# Mutations in a minibinder against a Brevundimonas VapC toxin

The target is a type II toxin-antitoxin system VapC family toxin from Brevundimonas sp.

Target sequence: MSTIILDSNVLLWWMAGEDRLLRTGWIERIDTQPGMSLSVVSPWELWVRVGTGKLVLPPAFDRVLAEARFDLLPISVADGRRAGLLPLLHKDPFDRMIIAQALNRDATVVTGDKDFAQYGVRTILV

Starting binder sequence: DEEERKRRLKLFITIDALFMKLRKIGKENPENREEYEEMKEILAKIADGDKSSETLAKLRRLIKKVIKNPEYKEEAMRKLDKIEELLQ

All structures and outcomes described here were predicted by computation, and none was measured in an experiment.

## Trial 1: F19→V

The mutation F19→V, in the binder's first helix, was predicted to weaken binding greatly. F19 had rested against P58 and P59 in a target loop. Valine reached only P59, and binder A47 also lost its contact with that proline. Proline rings offer a good surface for an aromatic side chain, and valine was probably too short to cover the pair. The starting design remained the parent sequence, the best design so far and the base for further mutations.

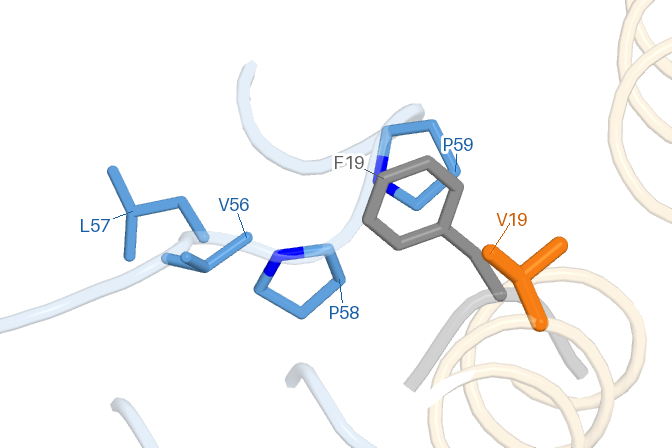
F19→V beside target V56, L57, P58 and P59, with the old side chain in gray, the new one in orange and target residues in blue. Throughout, dashed lines are the polar contacts of just the one model drawn; the text counts only contacts that most of the models share.

## Trial 2: R5→K and L43→F

With R5→K in the first helix and L43→F in the second, predicted affinity fell sharply. Binder R5 had hydrogen-bonded to the backbone of target E67 and packed against E67 and R69, despite sharing the latter's positive charge. Lysine stayed close to R69 but lost its hold on E67, so the repulsion may have persisted with less to offset it. Position 43 only grazed target P59 with either side chain. The contacts pointed toward R5→K, although this trial alone could not separate the mutations. Neither was kept.

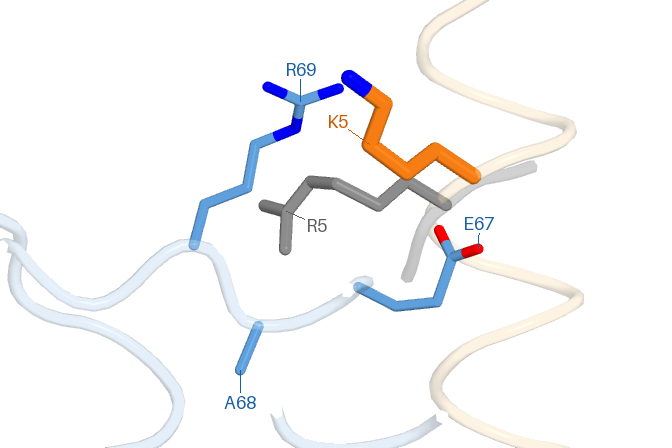
R5→K with target E67, A68 and R69.

## Trial 3: R8→N

R8→N, in the first helix, left predicted affinity about where it was. Asparagine still lay against target E67 but could not form the arginine's salt bridge with it. The bridge from binder E2 to target R69 disappeared too. Exposed ion pairs compete with water and often contribute little, which may explain the tolerance. The parent sequence kept R8.

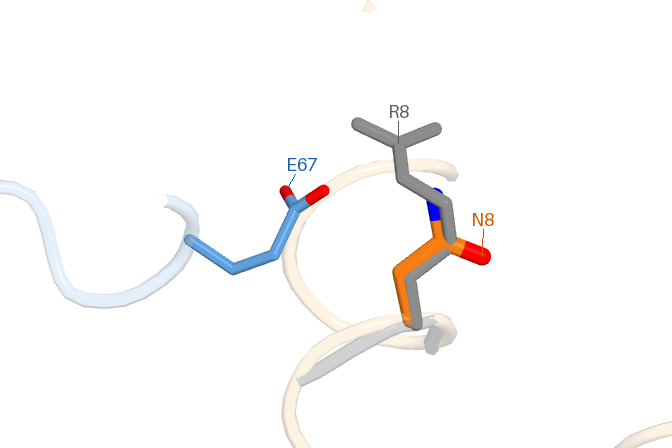
R8→N next to target E67.

## Trial 4: R5→H

The modelled interface deteriorated with R5→H. Histidine packed against target E67 and R69 and hydrogen-bonded to both, while removing the clash of like charges. However, it lacked arginine's bond to the E67 backbone. The new bonds apparently did not make up for the reach and hydrogen-bonding geometry of arginine, and R5 stayed.

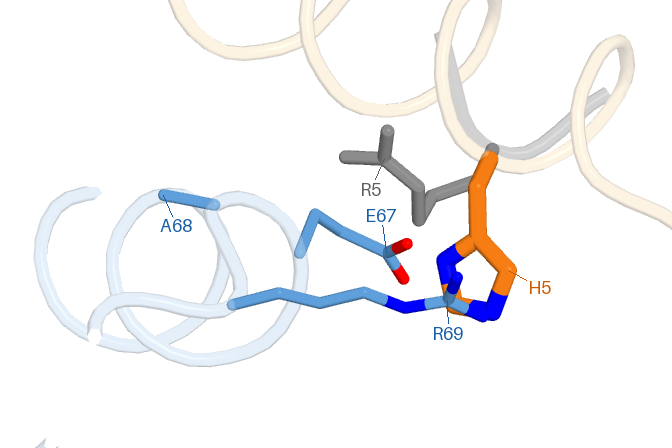
R5→H with target E67, A68 and R69.

## Trial 5: R5→F and F12→K

The pair R5→F and F12→K, both in the first helix, was computed to be highly unfavorable. The variant could not be placed on the target with confidence, so its contacts were unknown. In the parent sequence, F12 lay across target A60, R63 and E67. A lysine there would bring positive charge near R63, and phenylalanine at position 5 has no side-chain donor for the E67 backbone. Either could have mattered, and both were discarded.

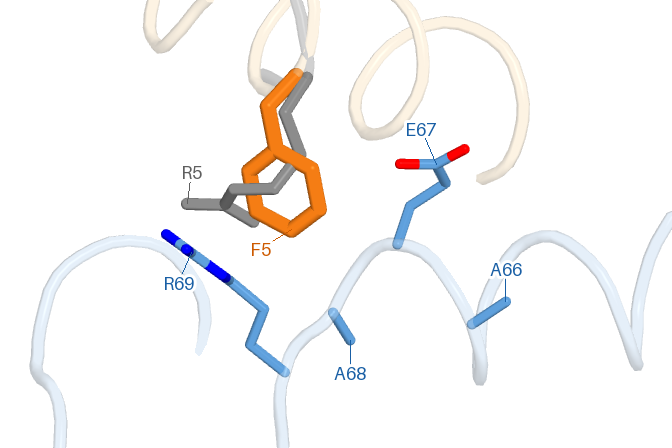
R5→F laid onto the parent's pose, near target A66, E67, A68 and R69.

## Trial 6: F19→L

Predicted binding was much weaker after F19→L. No reliable bound arrangement emerged, leaving no new contacts to compare. Leucine is larger than valine and still hydrophobic, so the two results together suggested that target P58 and P59 favor the broad, flat face of a ring over a branched aliphatic group. F19 was retained.

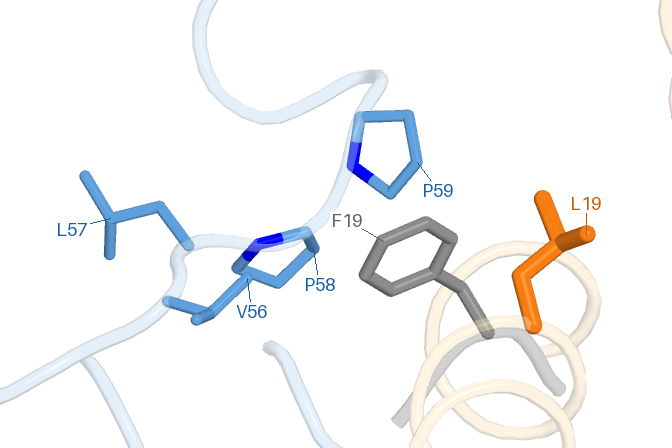
F19→L with target V56, L57, P58 and P59.

## Trial 7: L43→F and A47→L

Combining L43→F and A47→L in the second helix made no appreciable difference to predicted affinity. Binder A47 had touched target P59 and made a backbone hydrogen bond to R63. Leucine preserved these and added packing against A60 and R63, while F43 had no consistent contact with the target. There seemed to be room for a larger residue at position 47, but the extra contact brought no net gain in this pair. The parent sequence was unchanged.

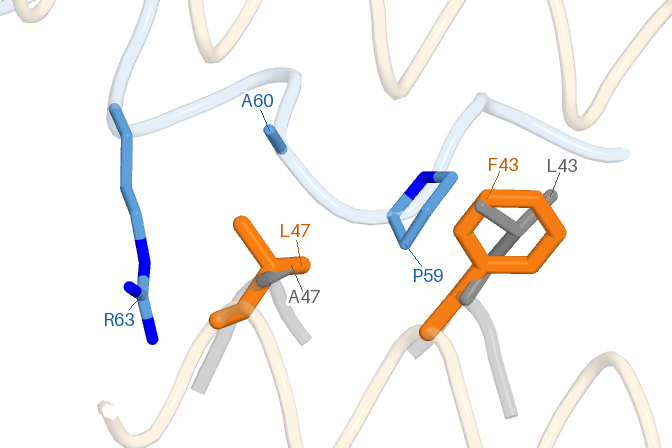
A47→L and L43→F with target P59, A60 and R63.

## Trial 8: L43→F

On its own, L43→F was computed to be roughly neutral. Both side chains merely brushed target P59, as expected of a position at the rim of the interface. This made R5→K the likely source of the large loss in trial 2, and suggested that A47→L had done little in trial 7. The binder kept L43.

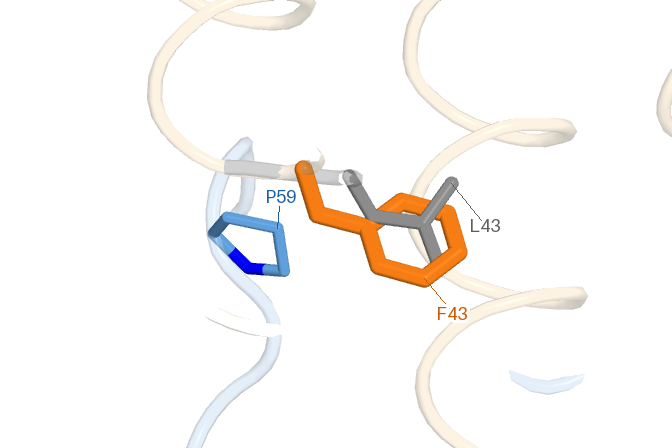
L43→F near target P59.

## Trial 9: A17→K

A17→K, in the first helix, was predicted to strengthen binding. The alanine had touched only target A16, whereas lysine extended to target G17 as well. No salt bridge appeared, so the benefit may have come from the long aliphatic stem lying over these small residues at the end of a target helix. This variant became the parent sequence.

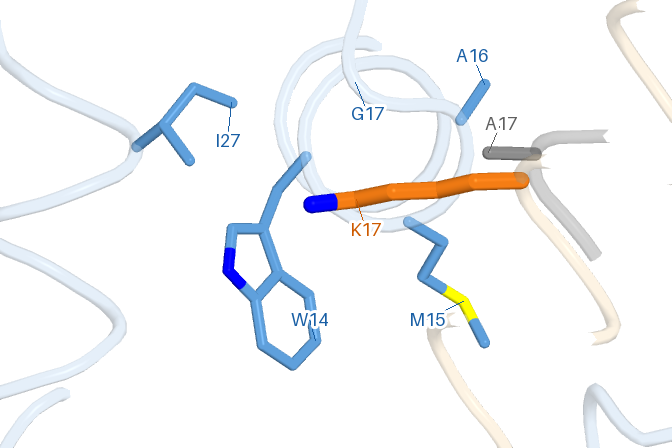
A17→K with target W14, M15, A16, G17 and I27.

## Trial 10: D16→N

Predicted affinity held about steady with D16→N in the first helix. Binder D16 had packed against target P58 and A60 and hydrogen-bonded to the backbone of A60 and F61. Asparagine, nearly the same shape, kept the packing and the bond to A60 but lost the one to F61. A small polar acceptor appeared to be enough here, even without a negative charge. The mutation was not adopted.

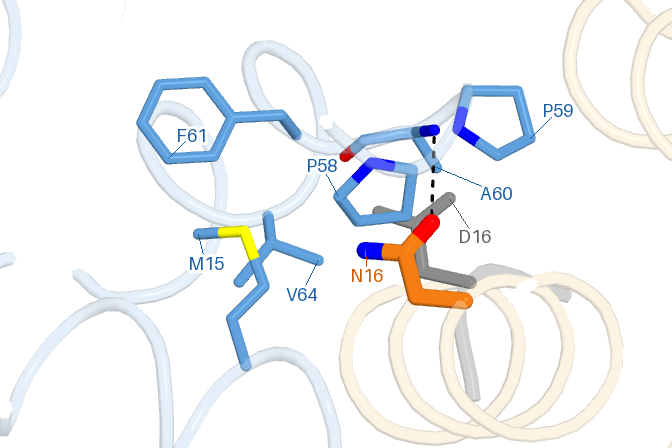
D16→N with target M15, P58, P59, A60, F61 and V64.

## Trial 11: R5→M

R5→M was predicted to weaken binding severely. The position of the binder on the target became too uncertain for contacts to be read. Methionine is long and flexible like arginine but cannot donate a side-chain hydrogen bond to target E67. Length and relief from the charge of target R69 were apparently insufficient, so the parent sequence stood.

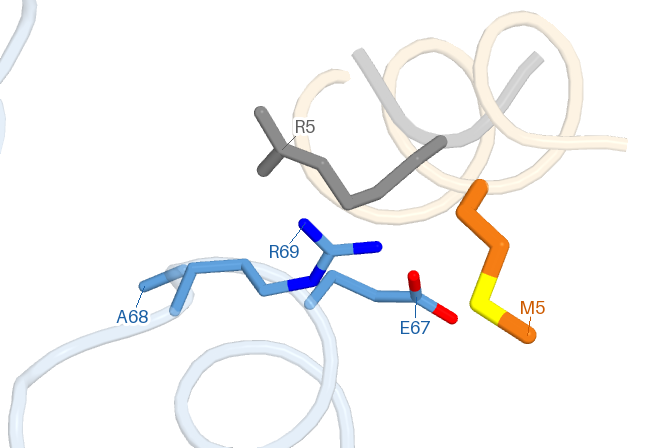
R5→M laid onto the parent's pose, near target E67, A68 and R69.

## Trial 12: R5→Y and A47→L

The modelled interface deteriorated markedly when R5→Y was paired with A47→L. Locally, both looked reasonable. Tyrosine kept the bond to the target E67 backbone, packed against E67 and R69, and added a hydrogen bond to R69. L47 again spread over target P59, A60 and R63.

Elsewhere, binder F12 gained contact with E67, but R8 stopped packing against it and F19 drew away from target V56 and P58. The binder may have shifted at the expense of its fit on the proline loop. The earlier tolerance of A47→L made tyrosine the stronger suspect, without proving it responsible. Neither mutation was carried forward.

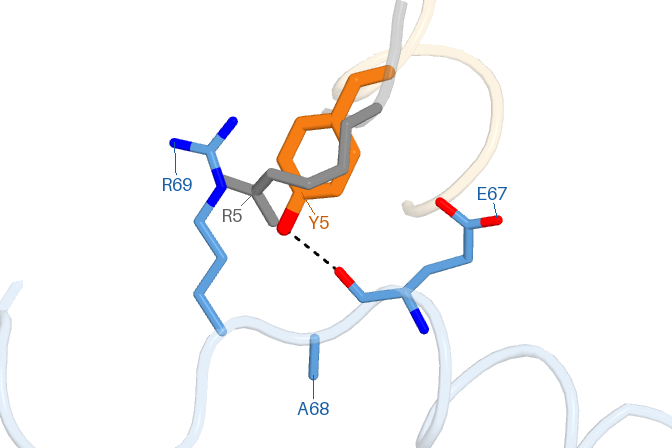
R5→Y with target E67, A68 and R69.

## Trial 13: F12→T

A steep fall in predicted affinity followed F12→T. Threonine touched target A60 and R63, just as phenylalanine did in the parent sequence, although binder R5 lost its packing against E67. The contacts explained little of so large a change. Threonine buries less surface and is less suited to a helix, and either could have contributed. F12 stayed.

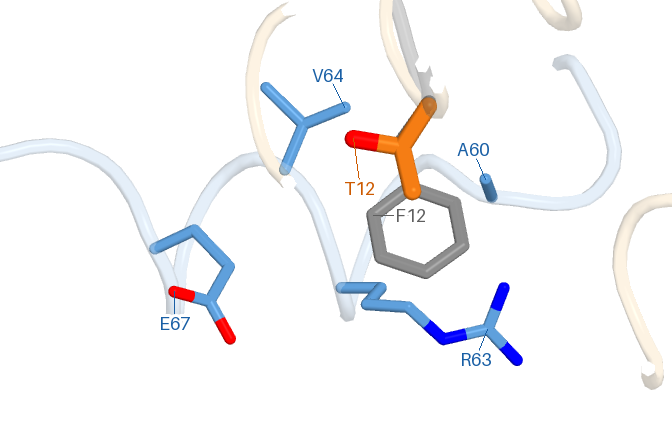
F12→T with target A60, R63, V64 and E67.

## Trial 14: E2→L

E2→L, at the start of the first helix, was computed to be unfavorable. Glutamate had formed a salt bridge with target R69, and leucine found no lasting contact. That bridge had vanished in trial 3 with little effect, so its loss was probably not the whole explanation. An acidic residue here may also steady the helix's N-terminus or offset the positive charge of R5 and target R69. The parent sequence kept E2.

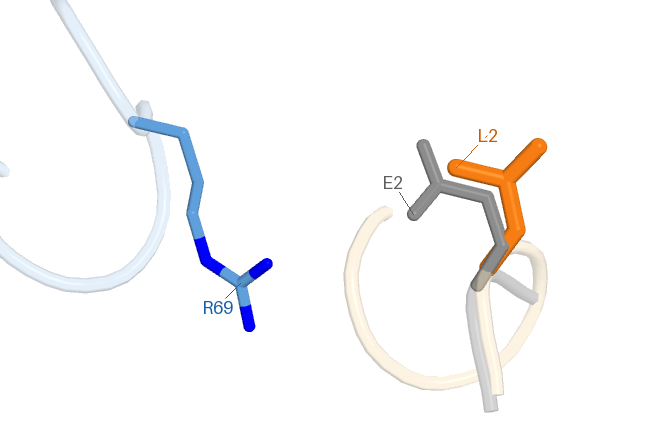
E2→L near target R69.

## Trial 15: I13→Q and R23→Q

With I13→Q and R23→Q, both in the first helix, predicted affinity rose. Binder I13 had packed against target W14, M15 and V64. Glutamine kept only V64 from that group but reached target D31 with a hydrogen bond, a natural pairing of amide and carboxylate. Q23 lay against target V56 as the arginine had, now without a positive charge. The bond to D31 was the most visible gain, but neither mutation was tested alone, so the credit belonged to the pair. Both joined K17 in the new parent sequence.

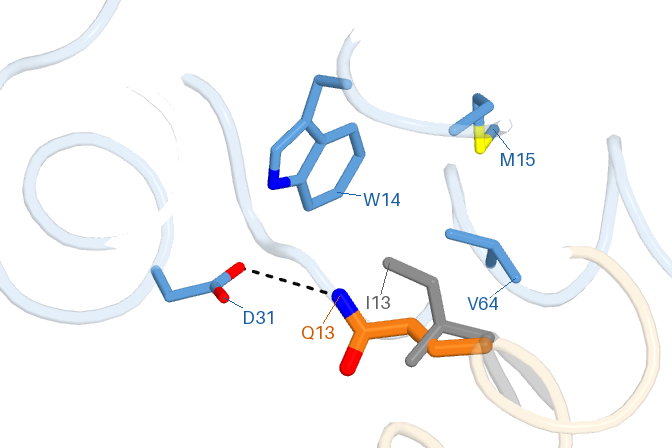
I13→Q with target W14, M15, D31 and V64.

## Trial 16: R5→Y and K17→W

Together, R5→Y and K17→W were predicted to weaken binding substantially. Y5 made the same contacts with target E67 and R69 as in trial 12. W17 kept the lysine's packing on target A16 and G17, reached I27, and hydrogen-bonded to the backbone of W14 and M15. These richer contacts did not account for the loss. Tyrosine had now appeared in two poor variants, which cast suspicion on it and left the effect of W17 unresolved. Both mutations were dropped.

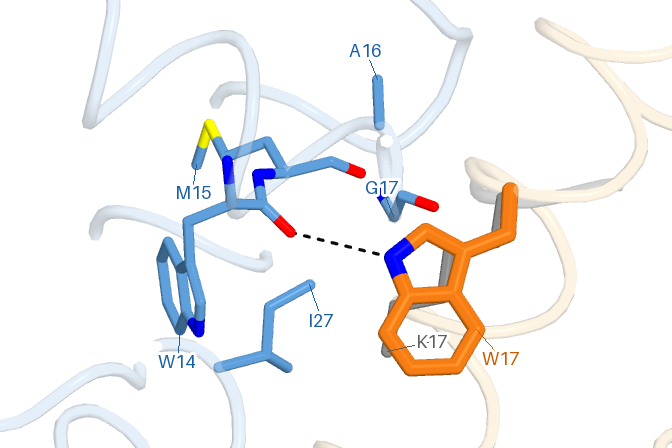
K17→W with target W14, M15, A16, G17 and I27.

## Trial 17: F12→W and K17→A

Predicted affinity fell with F12→W and K17→A. Tryptophan covered target A60 and R63 and also reached E67, while alanine gave up the contact with target G17. Binder R8 no longer packed against E67, and Q13 lost its hydrogen bond to target D31. Reversing the gain of trial 9 could explain the result, though the bulkier ring might also have displaced its neighbors. The parent sequence was retained.

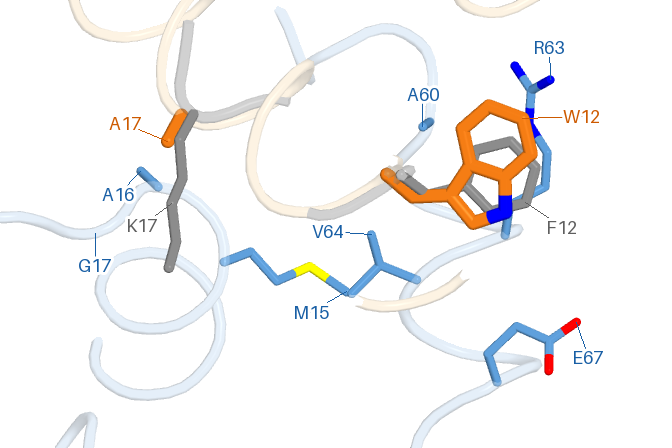
F12→W and K17→A with target M15, A16, G17, A60, R63, V64 and E67.

## The final design

The best design overall came from trial 15 and carried I13→Q, A17→K and R23→Q. It was predicted to bind more strongly than the starting design, and its interface was modelled with confidence.

Final binder sequence: DEEERKRRLKLFQTIDKLFMKLQKIGKENPENREEYEEMKEILAKIADGDKSSETLAKLRRLIKKVIKNPEYKEEAMRKLDKIEELLQ

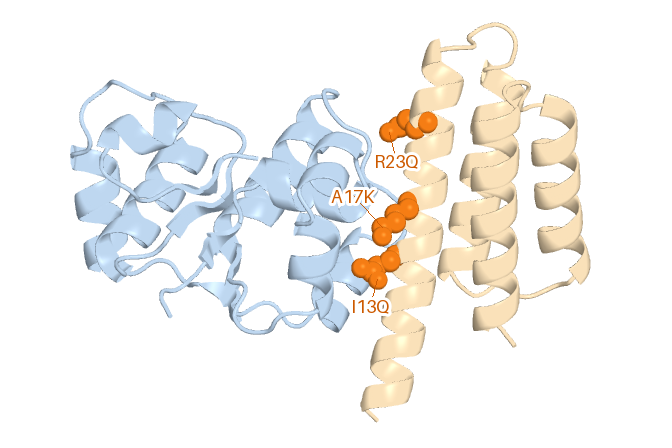
The final complex, with the target in pale blue, the binder in pale orange and the side chains that differ from the start as orange spheres.

## What this target wants from a binder

The predictions favored a first helix anchored by R5, F12 and F19. Arginine suited position 5, against target E67 and R69: every variant replacing it fared worse, even when the bond to the E67 backbone survived. Phenylalanine suited position 12, over target A60 and R63, and position 19, over V56, P58 and P59.

Around these anchors, the models favored an acidic residue at position 2 near target R69, a small polar acceptor at 16 for the target A60 backbone, and lysine over alanine at 17. Glutamines at 13 and 23 were favored as a pair, facing target D31 and V56 respectively. Binder L9 and M20 supplied hydrophobic packing and D48 paired with target R63, but none of these was varied. The mutations tried at 8, 43 and 47 offered no predicted gain.

The predictions argued against replacing R5, shrinking either phenylalanine, or putting leucine at position 2. They also cautioned against judging a mutation by its added contacts, since several variants gained contacts locally while the modelled interface as a whole deteriorated.